Designing a nanobody against the sulfurtransferase GlpE

A protein surface rich in alanine and leucine poses a chemical problem: it offers nonpolar area to bury, but few polar side chains to hold a partner in register. This site on the thiosulfate sulfurtransferase GlpE from Mycobacteriales was such a surface, made of helices and loops with a scattering of charged groups. The binder was a nanobody. All structures and effects on binding were computed, not measured.

Target sequence: MSRIDRILDAARSRYRRLPADEVPEALRRGAVLVDIRPQAQRAREGEVPGALVIERNVLEWRCDPTSDARLPQAVDDDVEWVILCSEGYTSSLAAAVLLDLGLHRATDVIGGYHALQAAVLLAELEPLGRC

Starting nanobody: EVQLVESGGGLVQPGGSLTLSCAASGSTSNILLTAWYRQAPGKKRELVAGILYSGRAKYMDSVKGRFTISRDNAKNSVYLQMNSLRAEDTAVYYCAAAALIPSPGGGLDIYWGQGTLVTVSS

In silico complex, binder last:
């Protein structure tokens, strides 16, 4: 097991990660989906409608309710931040850092953007089957 | 990389049952979605049923209540239980998997099996 894999496992042990198909329910309960992918990855892979785009390098300052650089959504420590990257690796590290800030509902999406795509493919079975 | 092998197809009478199996090998822990498609002669390939890595399943309208998709993680296999079969279910059935390439930046690949023929005929 690599050193980065050990750190990743430790980060993921601190909270419950979300399966991609649970993201719509999380949004309905008021969670904020955050896309931390760089612009180049979003251009290549696709945008996620309804997600806030906060690139990884500024994430903590945007989500910290005590930061002068906070976004309007960063209202308190009870916000459910759902962090999304392409494949679900760096998002786990990012979620762990948000937990360190006291944002105790921070989480990430298992499998990242690609898992969201898989969940959309599944959800669209009925519309495609009607064709 | 992932390899998929379908089995369980054959000839069955209307009203009969079959169980299709899709055995996965290789990097199976990265499979996000497994689905069954079917293609009848002269028709487009259509999505029949799918199961997400979370266990969430979905079915096309014409098979709801008759077909059940399930997953056995210990055997790295996905099954399609087909009951109350009809002539219109005759098709080649394909297993497909969407899997995450395990290296960062590797992306998502779609893998297909070879297909298994289901014939529903008197």
């Amino acid at each position: 097991m690599s050193r980065i894999d050990r750190i990743l496992d430790a980060a993921r042990s601190r909270y419950r990660r979300l399966p991609a198909d649970e993201v719509p329910e999380a949004l309905r309960r008021g969670a904020v989906l955050v896309d931390i992918r760089p612009q180049a990855q979003r251009a290549r892979e696709g945008e996620v409608p309804g997600a806030l785009v906060i690139e990884r390098n500024v994430l903590e300052w945007r989500c910290d309710p005590t930061s002068d650089a906070r976004l309007p959504q960063a209202v308190d420590d009870d916000v459910e931040w759902v962090i999304l990257c392409s494949e679900g690796y760096t998002s786990s590290l990012a979620a762990a850092v948000l937990l360190d800030l006291g944002l105790h509902r921070a989480t990430d999406v298992i499998g990242g953007y690609h898992a969201l795509q898989a969940a959309v493919l599944l959800a669209e079975l009925e519309p495609l089957g009607r064709c | 990389e992932v390899q998929l092998v379908e089995s369980g197809g054959g000839l069955v009478q209307p009203g009969g049952s079959l169980t299709l199996s899709c055995a996965a090998s290789g990097s199976t822990s990265n499979i996000l979605l497994t689905a069954w498609y079917r293609q009848a002669p002269g028709k487009k390939r259509e999505l029949v049923a799918g199961i997400l890595y979370s266990g969430r399943a979905k079915y096309m309208d014409s098979v709801k209540g008759r077909f059940t998709i399930s997953r056995d993680n210990a055997k790295n296999s996905v099954y399609l239980q087909m009951n109350s079969l009809r002539a219109e279910d005759t098709a080649v059935y394909y297993c497909a998997a969407a899997a995450l390439i395990p290296s960062p930046g590797g992306g998502l690949d779609i893998y297909w099996g070879q297909g298994t023929l289901v014939t529903v005929s008197s």

Numbering ran sequentially along each chain and followed no antibody scheme. At the start, the binder's CDR1 and CDR2 loops lay against the target helix spanning His114 to Ala123. CDR2 also reached target Pro19 through Asp21, and the CDR3 backbone hydrogen-bonded to target Glu87. Each round tested one or more swaps on the parent, the best design up to that point.

Round 1. The swaps I101G+I110E both fell in CDR3, where binder Ile101 had grazed target Glu87 and binder Ile110 had no lasting partner. In silico, the variant's affinity improved over the parent, and both swaps were carried forward. Gly101 made no steady contact, while Glu110 lay against target Leu128 and hydrogen-bonded to the backbone of Gly129. This new attachment was a plausible source of the gain, though neither swap was tested alone.

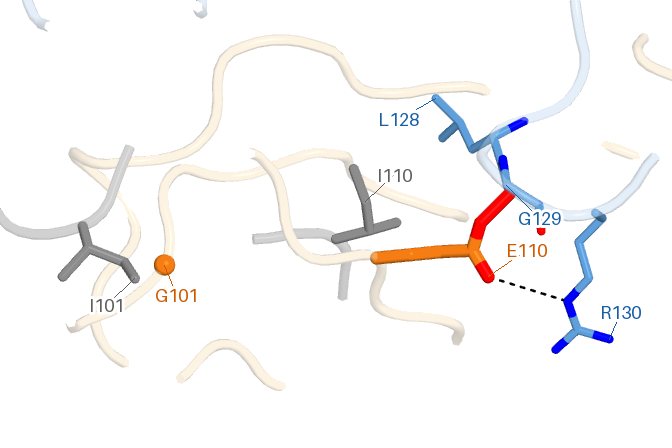
I101G+I110E near target Leu128, Gly129 and Arg130, with old side chains in gray, new in orange and target residues in blue. Dashes in these pictures mark polar contacts in a single prediction; the text goes by what most predictions agree on, which may be fewer bonds.

Round 2. Y53V replaced a CDR2 tyrosine that hydrogen-bonded to the target backbone at Ala20 and Ile110 and rested against target Ile110 and Ala115. If the binder took on Y53V, its engagement was expected to be severely impaired, so the parent stayed. The variant could not be placed reliably on the target. Valine, short and nonpolar, probably could replace neither the ring's reach nor the hydrogen bonds.

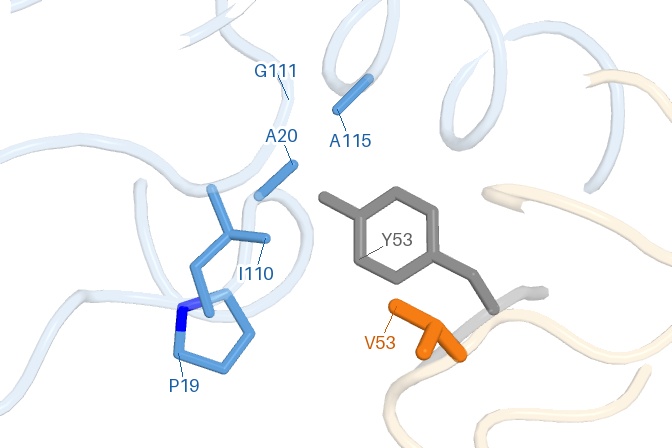
Y53V with target Pro19, Ala20, Ile110, Gly111 and Ala115.

Round 3. A98Y enlarged a CDR3 alanine that only brushed target Leu128. The model suggested that A98Y left affinity about where it was, and the swap was not kept. The tyrosine reached target Leu121 and Leu128, so there appeared to be room for a ring, but the added contact brought no evident benefit.

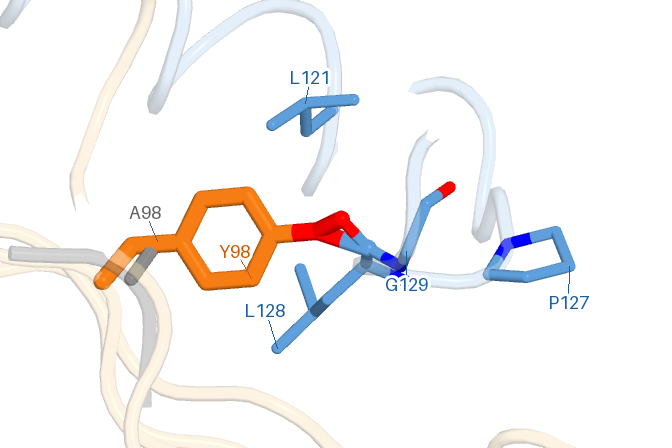
A98Y with target Leu121, Pro127, Leu128 and Gly129.

Round 4. Y53F removed only the hydroxyl from binder Tyr53, the residue bonded to the backbone of target Ala20 and Ile110. As far as binding went, Y53F was predicted to be highly detrimental, and it was dropped. No dependable binding arrangement emerged. Because phenylalanine kept the ring, the result pointed to the hydroxyl, which can both donate and accept hydrogen bonds with backbone groups.

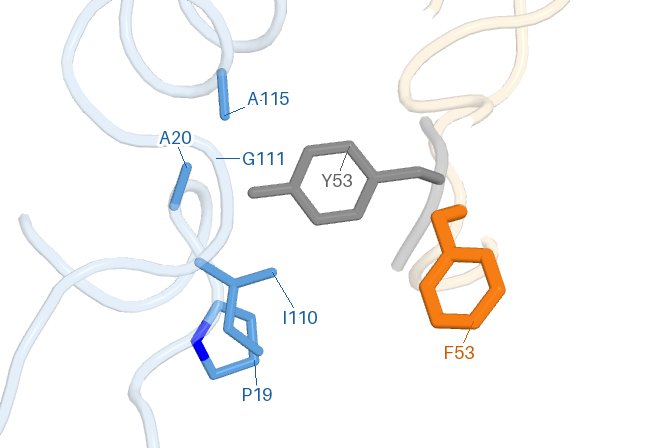
Y53F beside target Pro19, Ala20, Ile110, Gly111 and Ala115.

Round 5. L32W changed a CDR1 leucine that sat against target His114 and Ala115. With L32W in place, predicted binding fell sharply, and the parent was retained. The variant's position on the target was uncertain. The broad, rigid indole may have been too large for the space that leucine occupied against the helix.

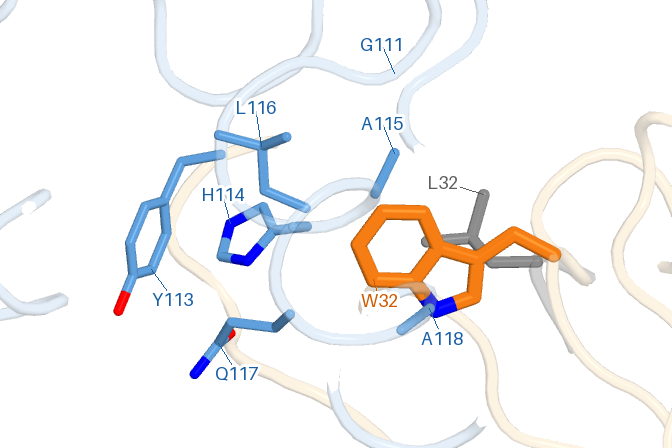
L32W, laid onto the parent's pose, with target Gly111 and Tyr113 through Ala118.

Round 6. R56K+D109A altered two charged binder residues. Arg56 in CDR2 had touched target Leu122 and formed a salt bridge with Asp21, while Asp109 in CDR3 had no stable contact. The variant's computed affinity improved over the parent, and it became the new parent. Lys56 only skimmed Asp21 and Leu122, and Ala109 found no partner. The contacts did not explain the gain, and neither swap could be credited alone.

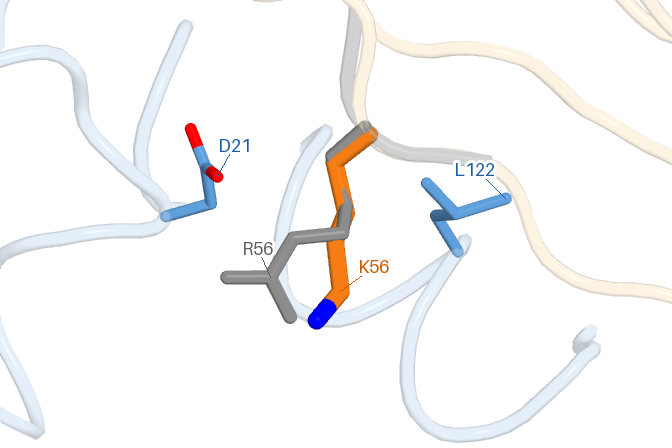
R56K with target Asp21 and Leu122.

Round 7. L100S shortened a CDR3 leucine that leaned on target His114. If the binder took on L100S, its engagement was predicted to be enhanced, and the swap was kept. Ser100 still met His114, while binder Leu33 gained contact with target Leu121 and binder Glu110 regained it with target Leu128. A small polar side chain may have suited the histidine better and let the neighboring interface settle closer.

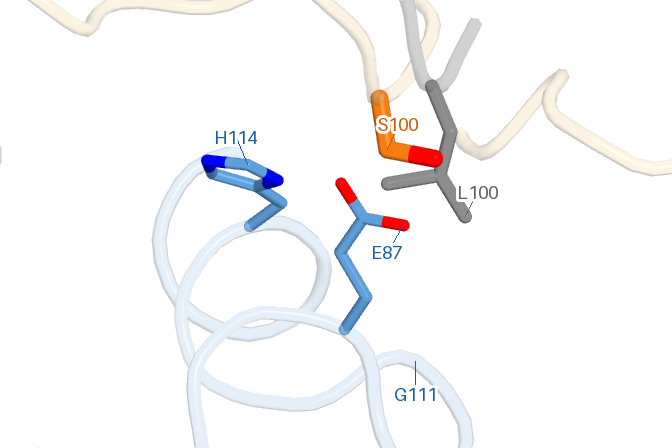
L100S with target Glu87, Gly111 and His114.

Round 8. E110Y exchanged the binder glutamate that touched target Leu128 and bonded to the backbone of Gly129. The model suggested that affinity was essentially unchanged, so glutamate remained. Tyr110 lay against both target residues without that hydrogen bond, and binder Ser100 gained one to target His114. The gains and the loss may have roughly canceled.

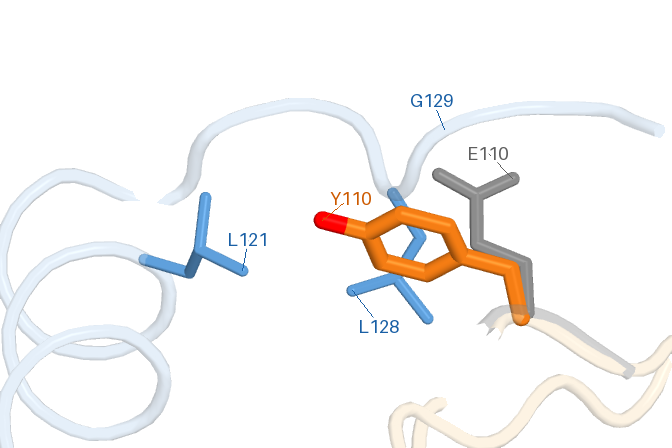
E110Y with target Leu121, Leu128 and Gly129.

Round 9. Y53S put a hydroxyl on a much shorter side chain. Binder Tyr53 had contacted target Ala20, Ile110 and Ala115, bonding to the backbone of the first two. For binding, Y53S was computed to be strongly detrimental, and it was set aside. Ser53 held no steady contact, and binder Leu33 lost target Leu121, although binder Leu52 picked up target Leu122. Taken with valine and phenylalanine, serine suggested that this position needed both the hydroxyl and a ring to carry it to the target.

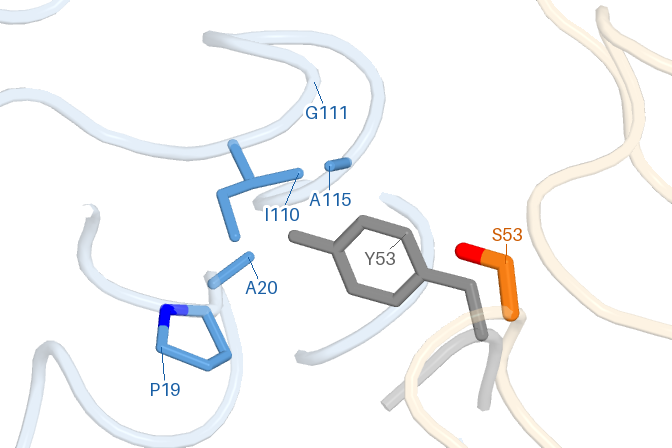
Y53S near target Pro19, Ala20, Ile110, Gly111 and Ala115.

Round 10. G105A added a methyl group to a CDR3 glycine that, in this parent, only glanced off target Arg44. With G105A in place, modelled binding stayed about level, and the parent stood. Alanine touched Arg44 just as lightly, and binder Ser100 gained a hydrogen bond to target His114. The position was probably too peripheral for a methyl to matter.

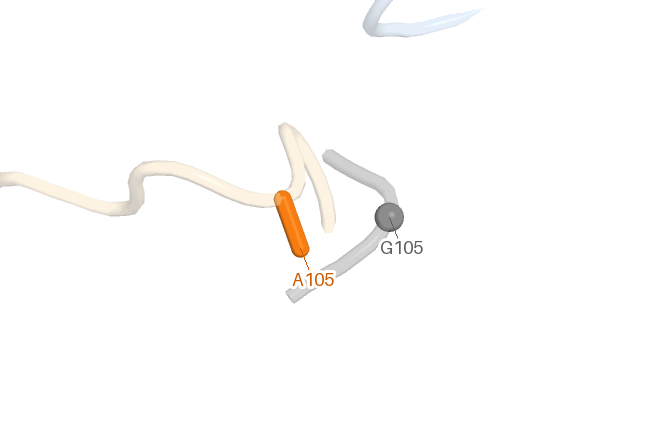
G105A, with no target residue close enough to be drawn.

Round 11. L52V trimmed a CDR2 leucine that nestled against target Asp21, Ala118 and Ala119. In silico, the variant's affinity declined steeply relative to the parent, which was kept. No trustworthy placement was found. Alanines project little from a helix, so leucine's extra length was perhaps needed to reach them, and valine's branch near the backbone may also have fitted poorly.

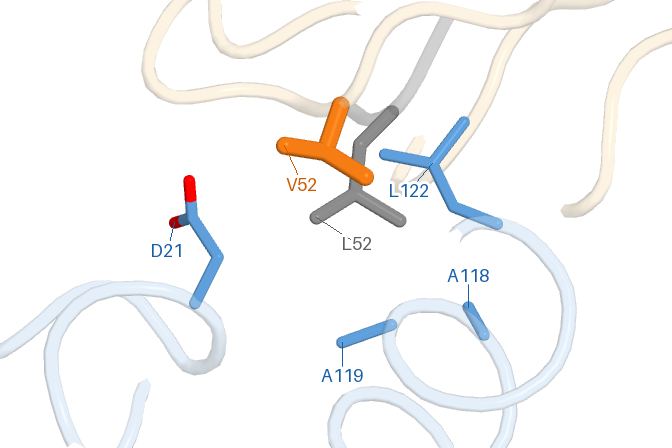
L52V with target Asp21, Ala118, Ala119 and Leu122.

Round 12. S54K placed a positive charge where a CDR2 serine had hydrogen-bonded to target Asp21. If the binder took on S54K, its engagement was expected to be greatly impaired, so serine stayed. Lys54 merely grazed target Pro19. Binder Tyr53 lost its bond and packing with target Ala20, and binder Leu33 lost target Leu121. New contacts from binder Tyr37, Leu52 and Lys56 to target Glu126, Leu122 and Asp21, respectively, did not compensate. The long lysine probably disturbed the seating of the adjacent tyrosine, despite carrying a charge opposite to that of Asp21.

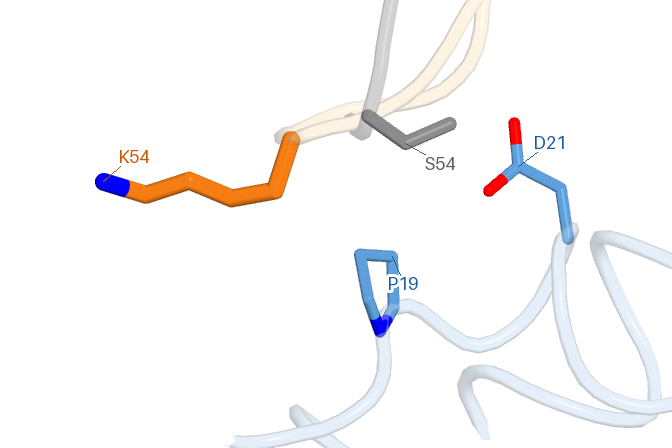
S54K with target Pro19 and Asp21.

Round 13. L32G+L52I changed two binder leucines. Leu32 had covered target His114, Ala115 and Ala118, and Leu52 had met target Asp21, Ala118 and Ala119. The model suggested that the pair left affinity far lower than before, and it was discarded. The complex had no convincing geometry. Glycine removed a nonpolar side chain and isoleucine moved a branch toward the backbone, so either or both could have spoiled the fit.

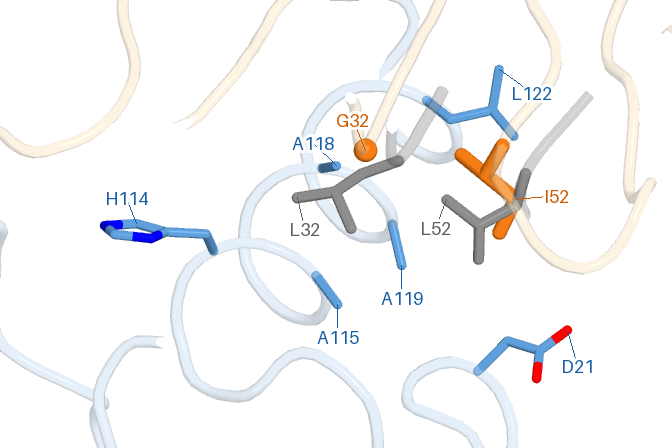
L32G+L52I with target Asp21, His114, Ala115, Ala118, Ala119 and Leu122.

Round 14. L52H+G106Q replaced binder Leu52, seated on target Asp21, Ala118 and Ala119, and CDR3 Gly106, in faint contact with target Arg44, Glu45, His114 and Gln117. As far as binding went, the pair was predicted to be very detrimental, and the parent remained. The binder could not be positioned with confidence. A polar ring facing two alanines would fit the other losses involving Leu52, but glutamine might also have crowded the CDR3 loop.

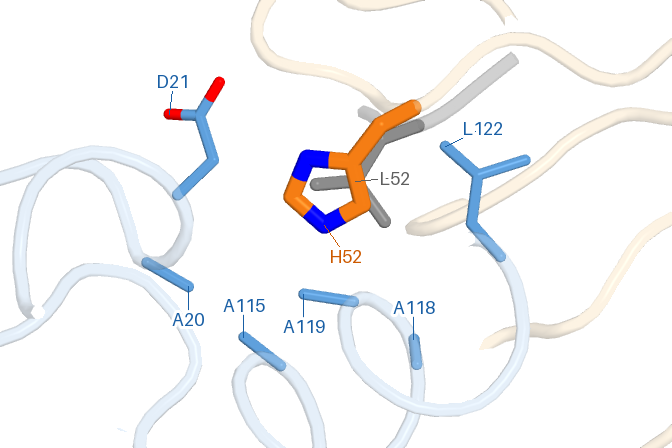
L52H with target Ala20, Asp21, Ala115, Ala118, Ala119 and Leu122.

Round 15. G50A added a methyl to a CDR2 glycine in marginal contact with target Leu122. With G50A in place, predicted binding stayed roughly level, and the swap was not adopted. Ala50 remained at the edge of Leu122, which binder Leu52 now also contacted. The methyl seemed to fit without adding much.

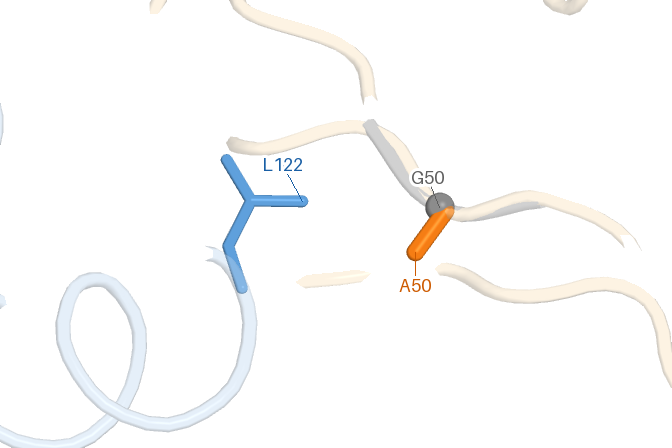
G50A with target Leu122.

The best design came from round 7 and carried R56K+L100S+I101G+D109A+I110E. It was predicted to bind far better than the starting nanobody, and its interface was modelled with confidence.

Final nanobody: EVQLVESGGGLVQPGGSLTLSCAASGSTSNILLTAWYRQAPGKKRELVAGILYSGKAKYMDSVKGRFTISRDNAKNSVYLQMNSLRAEDTAVYYCAAAASGPSPGGGLAEYWGQGTLVTVSS

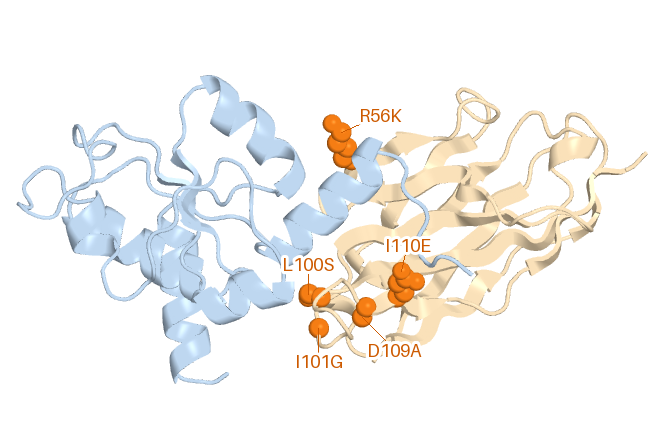
The whole final complex, with the target in pale blue, the binder in pale orange and side chains that differ from the start as orange spheres.

The predictions favored a binder anchored by Tyr53, whose ring and hydroxyl together appeared to engage target Ala20, Ile110 and Ala115. They favored leucines at binder positions 32 and 52, against the alanine-rich helix, and a small hydrogen-bonding serine at 54, facing target Asp21. Binder Leu33, Tyr37, Leu47, Lys58, Leu108 and Trp112 extended the interface along the helix and the following loop, but were never varied.

Around that core, the predictions preferred serine to leucine at binder position 100, and accepted glutamate or tyrosine at 110, beside target Leu128 and Gly129. Lys56, Gly101 and Ala109 were favored only as members of paired swaps, and added bulk at 50, 98 or 105 made little difference. The changes to avoid, by these predictions, were removing the ring or hydroxyl of Tyr53, shortening Leu52 (and perhaps reshaping it at all), and placing tryptophan at 32 or lysine at 54.